# Reading a nanobody interface with YhbY, one mutant at a time

YhbY is a small bacterial RNA-binding protein involved in ribosome assembly. The site considered here was a helical surface, mixing hydrophobic and charged side chains, together with neighbouring loops.

Target sequence: MTLTRKQIVFLRGKSHPLSPVVSVGNAGLSDAVMAEIEIALTHHELIKIKLGVDDRDLRKKMCSEISTRTNSNVVQQIGKIAVFYRASDKSRITLP

Starting nanobody sequence: QVQLVESGGGLVQPGGSLRLSCAASGFKFSRYFMNWVRQPPGKGLEWVSDINNDGNRTTYADSVEGRFTIIRDNDKKMVYLQMTSLKTEDTAVYYCARGGSLRYLILAGYPFKYEGQGTQVTVSS

The two are predicted to dock like this:
Amino acid sequence: MTLTRKQIVFLRGKSHPLSPVVSVGNAGLSDAVMAEIEIALTHHELIKIKLGVDDRDLRKKMCSEISTRTNSNVVQQIGKIAVFYRASDKSRITLP
Amino acid sequence: QVQLVESGGGLVQPGGSLRLSCAASGFKFSRYFMNWVRQPPGKGLEWVSDINNDGNRTTYADSVEGRFTIIRDNDKKMVYLQMTSLKTEDTAVYYCARGGSLRYLILAGYPFKYEGQGTQVTVSS
């Protein structure tokens, strides 16, 4: 589960052109939102999520919660955008 | 080829205990959460429990919390469900399933991918 610094830099680069595939609003991490995140991680391995809440501390907690619930790594969080990675059987992304 | 083989079901009286087993093969077992889901007669699928990759975090449906325990053995590629204090409403076909946590997918009504044949648990006087 732990990514090396080299792997994080690599994934940040690959995430740059991605559009957010899930938006999380003030209703938070509902069952439906978590299902969307789970599907996106399984399909893409590397995903970008928009955290559409204004509270910075809440966004940090949301990233931790998503990471824990989906067993994924937080690759980056800048403002309201967070990037998550989780490997799959398909190995769509080869890590350095 | 992914295979999940459930076993250990049977007929048991209310208050009894059973231990279900799930043998996994054909995929990188330690990368996945494992889940137990069940289908009671004439009803839709219910999520029962999940366990994370390392086995150090478990979650349970409210209806089984305190009575069921999910366990995994990554070396043997096995998942277990220890069931105690069984009730007639626990009667169902039980399936193990891989993925991330299936809790949210089941609750949101997404189609379930059956990868095993399940094992029947019948709780009856």
């Amino acid at each position: 589960m732990t990514l090396t610094r080299k792997q994080i830099v690599f994934l940040r680069g690959k995430s740059h052109p991605l559009s957010p595939v899930v938006s999380v609003g003030n209703a938070g991490l509902s069952d439906a939102v978590m299902a969307e995140i789970e599907i996106a991680l399984t399909h893409h391995e590397l995903i970008k999520i928009k955290l559409g809440v204004d509270d910075r501390d809440l966004r940090k907690k949301m990233c931790s919660e998503i990471s824990t619930r989906t067993n994924s790594n937080v690759v980056q969080q800048i403002g309201k955008i967070a990037v998550f990675y989780r490997a799959s059987d398909k190995s769509r992304i080869t890590l350095p | 080829q992914v295979q999940l083989v459930e076993s250990g079901g049977g007929l048991v009286q209310p208050g009894g205990s059973l231990r279900l087993s799930c043998a996994a093969s054909g995929f990188k077992f330690s990368r996945y959460f494992m889940n137990w889901v069940r289908q009671p007669p004439g009803k839709g699928l219910e999520w029962v429990s999940d366990i994370n990759n390392d086995g150090n975090r478990t979650t349970y449906a409210d209806s089984v919390e305190g009575r069921f325990t999910i366990i995994r053995d990554n070396d043997k590629k096995m998942v277990y469900l220890q069931m105690t204090s069984l009730k007639t409403e626990d009667t169902a076909v039980y399936y193990c399933a891989r993925g991330g946590s299936l809790r949210y997918l089941i609750l949101a009504g997404y189609p379930f991918k059956y990868e095993g044949q399940g094992t029947q648990v019948t709780v009856s006087s």

In the starting model, the binder's third complementarity-determining region (CDR3) lay against target residues D31, M34, A35, E38, I39 and R69. CDR1 and CDR2 reached the target's T68, R69, N71 and D89. Numbering runs sequentially along each chain and follows no antibody scheme.

However believable they look, all the structures and binding effects here were computed, not measured. Each mutant was made from, and compared with, the best design so far, called the reference.

## Contacts with the target's aspartates

It seemed that Y32K and Y104H together left predicted affinity for the target lower. In CDR1, Y32 had rested against target D89 and hydrogen-bonded to its side chain and backbone. In CDR3, Y104 had covered target D31, M34, A35 and R69, with a hydrogen bond to R69. The mutant could not be placed reliably, so its contacts were unknown. Histidine offers less surface than tyrosine, but either mutation could have been responsible.

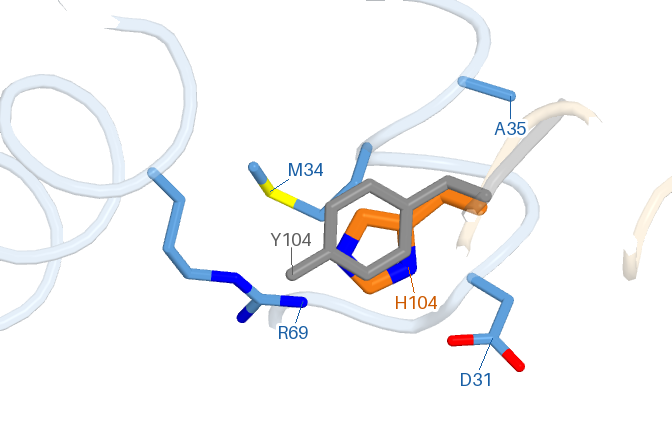
Y104H beside target D31, M34, A35 and R69, with the old side chain in gray, the new one in orange and target residues in blue. These views use one predicted model apiece and draw its polar contacts as dashes; the description keeps to bonds found in a majority of the models.

When S30D and L107K were introduced, the modelled complex was about as tight as before. Binder position 30 made no lasting target contact with either side chain. At 107, lysine kept leucine's packing against target D31 and added a salt bridge. Exposed charge pairs often barely repay the cost of shedding water, which may explain the lack of gain. The starting design remained the reference.

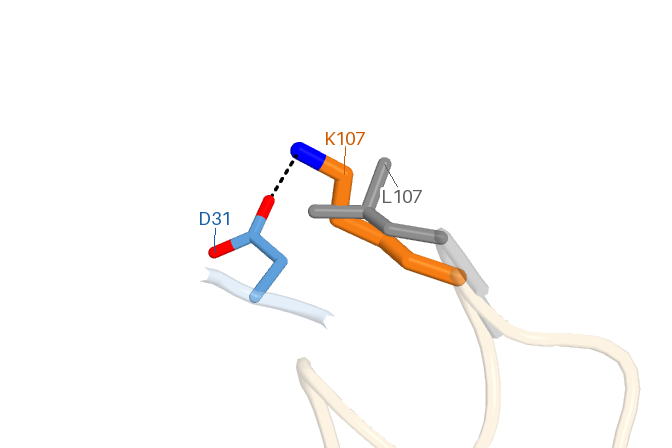
L107K next to target D31.

## CDR3 on the helical face

The predicted effect of G100M on binding was negative. The binder's G100 had hydrogen-bonded through its backbone to target E38, whereas the methionine mutant found no dependable binding position. Glycine lets a backbone approach its partner closely, so a long side chain may have lacked room.

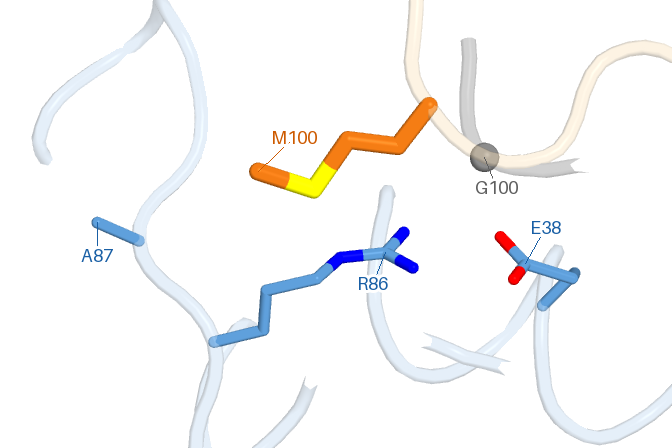
G100M with target E38, R86 and A87.

What R98N and L105F produced was weaker predicted binding. At the base of CDR3, R98 had formed a salt bridge with target D89, while L105 had nestled against target A35, E38 and I39. No trustworthy complex emerged. Asparagine lacks arginine's charge, and phenylalanine is bulkier and flatter than leucine, but their effects could not be separated.

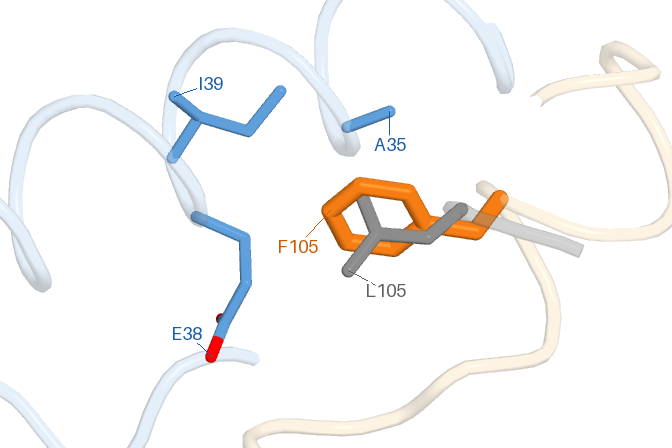
L105F against target A35, E38 and I39.

S101I in the binder, compared with the reference, gave looser computed binding. Serine had only grazed target E38 and R69, and the mutant's placement was uncertain, so the contacts explained little. A branched, nonpolar side chain may have been awkward so near these charged groups.

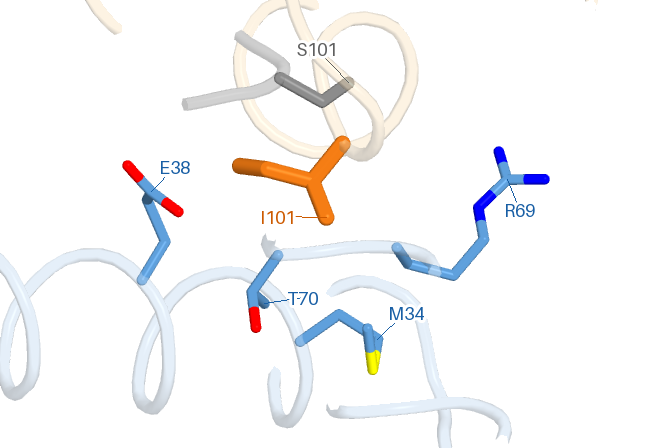
S101I among target M34, E38, R69 and T70.

Carrying R98H and Y104P, the binder formed a weaker predicted interaction than the reference did, with no well-defined arrangement on the target. Histidine, shorter and mostly neutral, was unlikely to reproduce R98's salt bridge to target D89. Proline removed the aromatic ring that had covered target D31, M34, A35 and R69, and may also have bent the loop.

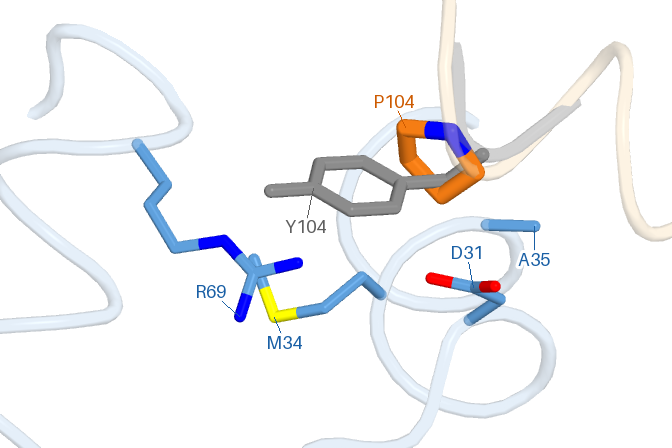
Y104P facing target D31, M34, A35 and R69.

## CDR2, CDR1 and their CDR3 neighbours

R57S appeared to leave modelled affinity lower. In CDR2, R57 had leaned on target T68, and with serine there the complex could not be modelled with confidence. Arginine supplies a long packing surface as well as a charge, and serine probably fell short of the target.

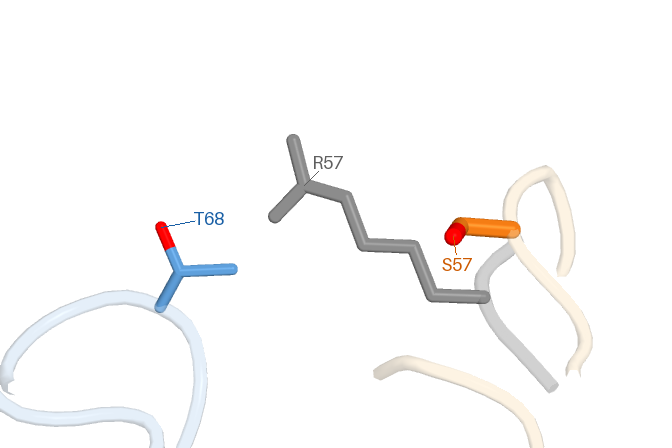
R57S near target T68.

When F27Y was introduced, the predicted complex was weaker. This CDR1 phenylalanine had only brushed target D89, yet adding a hydroxyl left the binding geometry unresolved. The contacts did not account for the result.

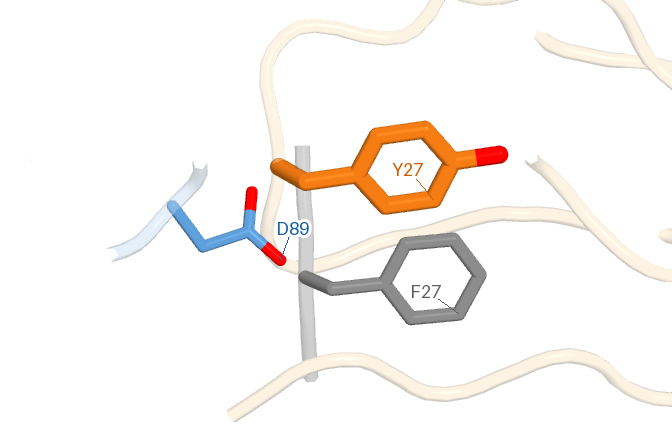
F27Y near target D89.

The combined effect of G100L and L107P on computed binding was negative. The reference used these positions for a backbone hydrogen bond to target E38 and packing against target D31; the mutant gave no reliable structure to compare. Leucine may have crowded position 100, as suspected for methionine, while proline may have distorted CDR3. The starting design was still the reference.

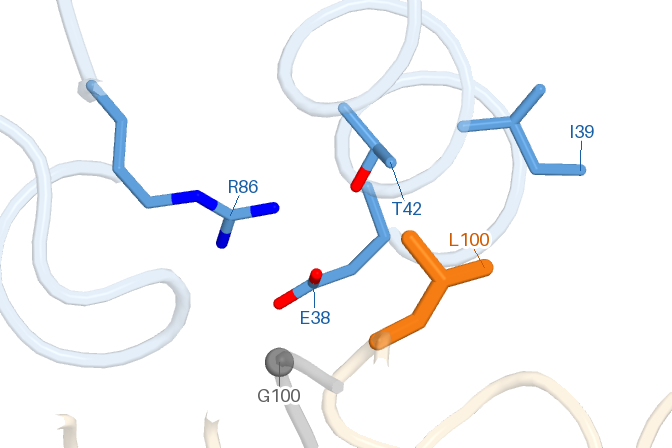
G100L with target E38, I39, T42 and R86.

What Y32Q and G100A produced was far tighter predicted binding. Q32 made no persistent target contact, giving up tyrosine's interactions with D89. Position 100 exchanged its backbone hydrogen bond to target E38 for packing against target T70, and the binder's F33 lost its contact with target R69.

A methyl group may have filled a space too small for methionine or leucine. Neither mutation was tested alone, however, so the credit belonged to the pair, and the contacts only partly explained so large a gain. Both were carried forward in the new reference.

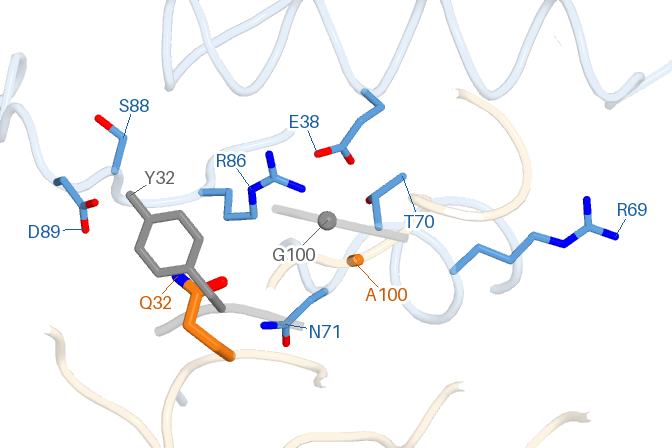
G100A and Y32Q with target residues including E38, R69, T70 and D89.

## The patch around target D31 and M34

L107H in the binder, compared with this reference, produced tighter modelled binding. Histidine preserved leucine's packing against target D31 and added a hydrogen bond to it. Lysine had also offered a polar interaction here, without a gain, though alongside S30D and in the starting design. Histidine's more rigid ring may have presented its donor to the carboxylate at less cost. L107H joined the reference.

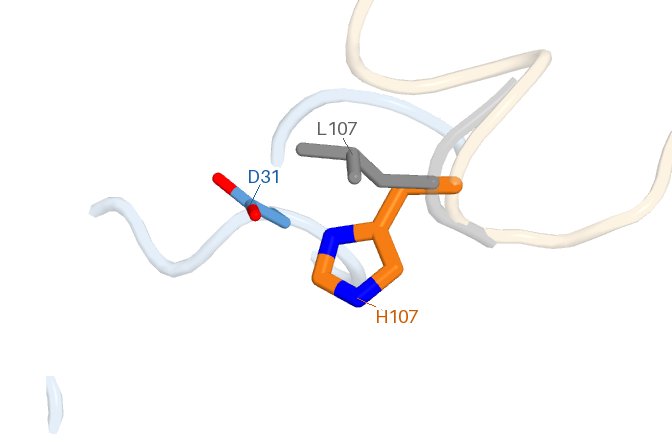
L107H next to target D31.

Carrying A100L and Y104F, the binder was predicted to interact far more weakly than the reference, and it settled into no convincing position. A100 had sat against target T70, and Y104 against target D31, M34, A35 and R69. By then Y104 no longer showed its hydrogen bond to R69, so crowding at 100 seemed the likelier cause, although a cost from losing the hydroxyl could not be excluded.

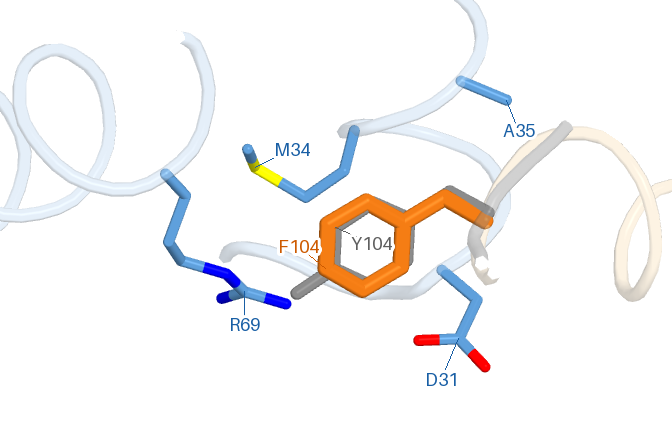
Y104F facing target D31, M34, A35 and R69.

## Along target E65 to N71

R57S, tried in the updated reference, seemed to leave predicted affinity lower. Here R57 had formed a salt bridge with target E65 and packed against T68, despite lying near the like-charged target R69. Serine kept no stable contact. Arginine's reach and its pairing with glutamate apparently outweighed any repulsion.

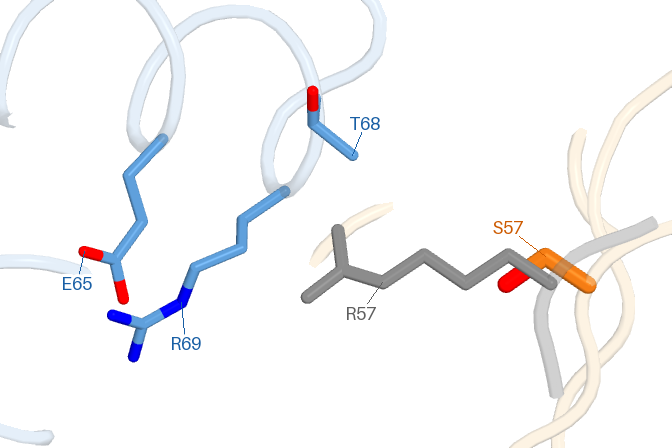
R57S with target E65, T68 and R69.

When N53Q was introduced into CDR2, the computed complex was far weaker. Glutamine still hydrogen-bonded to target N71, and the binder's Y110 gained packing against target A35, but the binder's R31 lost its backbone hydrogen bond to N71. The extra methylene may have upset the spacing around N71, although these modest changes did not fully explain the size of the loss. Keeping a hydrogen bond was no guarantee of keeping the fit around it.

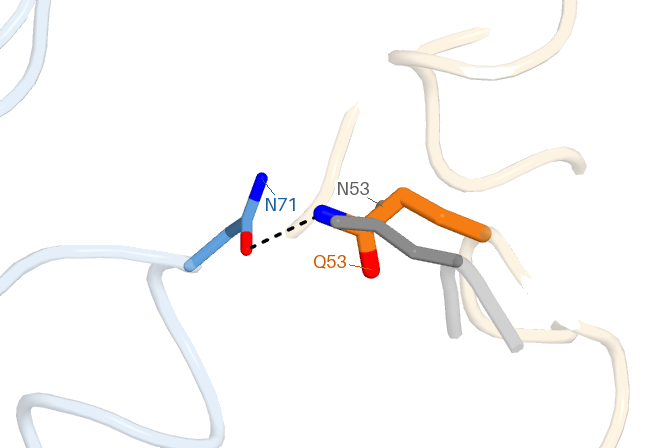
N53Q beside target N71.

The effect of Y104K on predicted binding was strongly negative, and no credible complex was obtained. Tyrosine had spread across target D31, M34, A35 and R69. Lysine could in principle pair with D31, but it lacks a broad ring and would bring positive charge toward R69. As a single mutation, this gave the clearest evidence for the value of Y104.

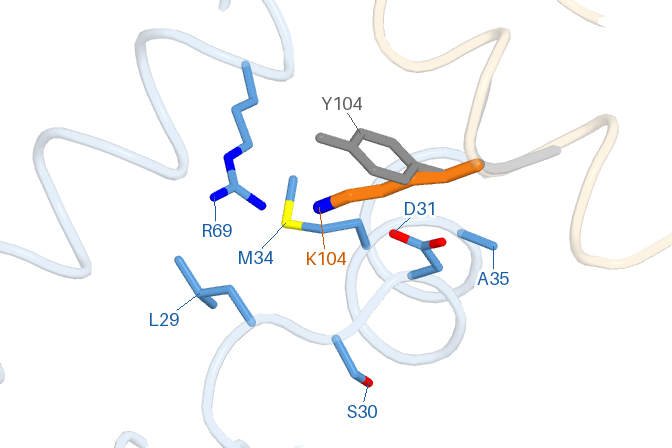
Y104K laid onto the earlier design's pose, with target residues including D31, M34, A35 and R69.

What A100P and H107P produced was much weaker modelled binding, with the binder's position left in doubt. The mutations replaced both the alanine that touched target T70 and the histidine that hydrogen-bonded to target D31. Proline restricts the backbone and cannot donate a hydrogen bond, so either substitution might have disrupted CDR3.

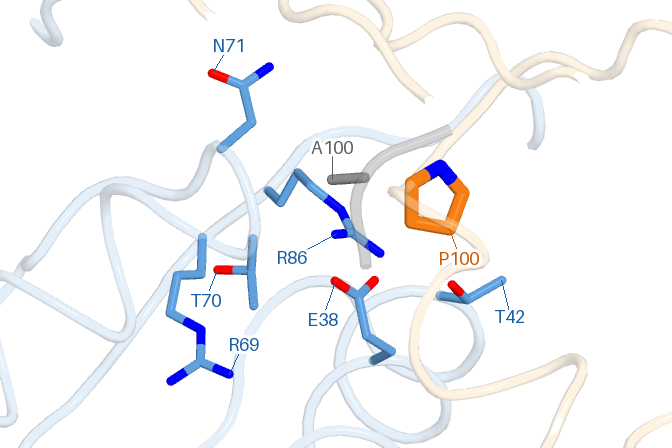
A100P among target residues including E38, R69, T70 and N71.

R57N and S101K, compared with the reference, produced far looser predicted binding. N57 only skimmed target N71, in place of arginine's contacts with E65 and T68. S101 had by then been packing against target E38 and hydrogen-bonding to both E38 and the backbone of target R69. K101 lay against E38 and T70 with neither those bonds nor a salt bridge.

The binder also shifted, losing the hydrogen bonds from its R31 and N53 to target N71 and the salt bridge from its R98 to target D89. Lysine, like isoleucine earlier, may have been too large for position 101, though R57N could have contributed. Neither mutation was kept.

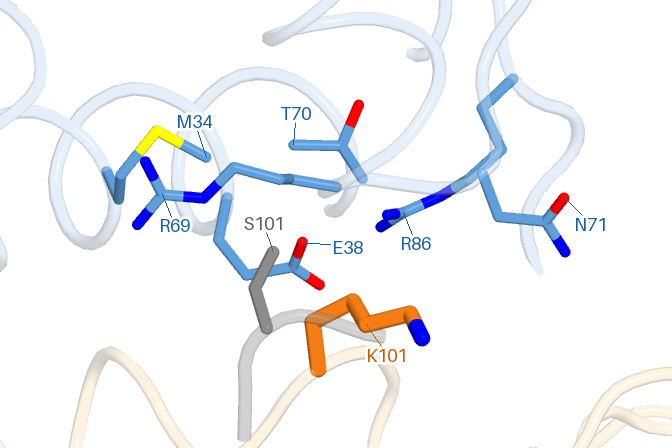
S101K among target residues including E38, R69, T70 and N71.

## What YhbY asked of a binder

The best design carried Y32Q, G100A and L107H. It was predicted to bind far better than the starting nanobody, and its interface was modelled with moderate confidence.

Final sequence: QVQLVESGGGLVQPGGSLRLSCAASGFKFSRQFMNWVRQPPGKGLEWVSDINNDGNRTTYADSVEGRFTIIRDNDKKMVYLQMTSLKTEDTAVYYCARGASLRYLIHAGYPFKYEGQGTQVTVSS

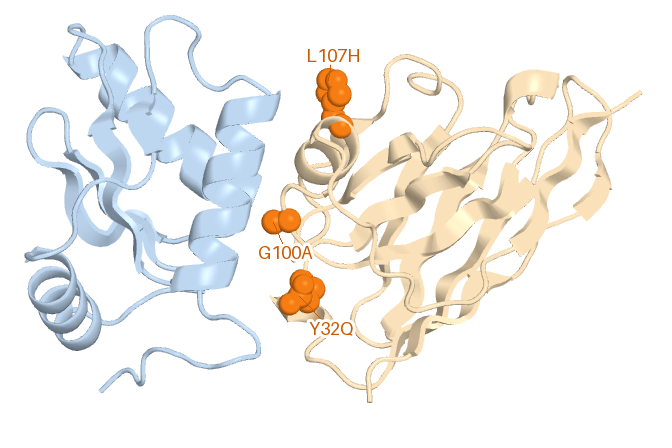
The whole final complex, with the target in pale blue, the binder in pale orange and side chains that differ from the start as orange spheres.

On the helical face, the predictions favored a broad aromatic side chain, the binder's Y104, over target D31, M34, A35 and R69. Beside it, the binder's L105 covered target A35, E38 and I39, and its Y110 also met I39. Small residues suited the close approach to target E38 and T70: alanine at binder position 100, introduced together with Q32, and a hydrogen-bonding serine at 101. At 107, the preference was for histidine, which both packed against and hydrogen-bonded to target D31.

Around that centre, the favored design made polar contacts of well-matched length. The binder's N53 and R31 backbone hydrogen-bonded to target N71, with its F33 packed alongside, while its R57 and R98 paired with target E65 and D89, respectively.

The predictions argued against bulk at binder positions 100 and 101, lengthening N53, shortening R57, adding a hydroxyl to F27 and exchanging Y104 for lysine. Prolines in CDR3 and replacements of R98 or L105 also looked best avoided, with less certainty, because each had been tried only alongside another mutation.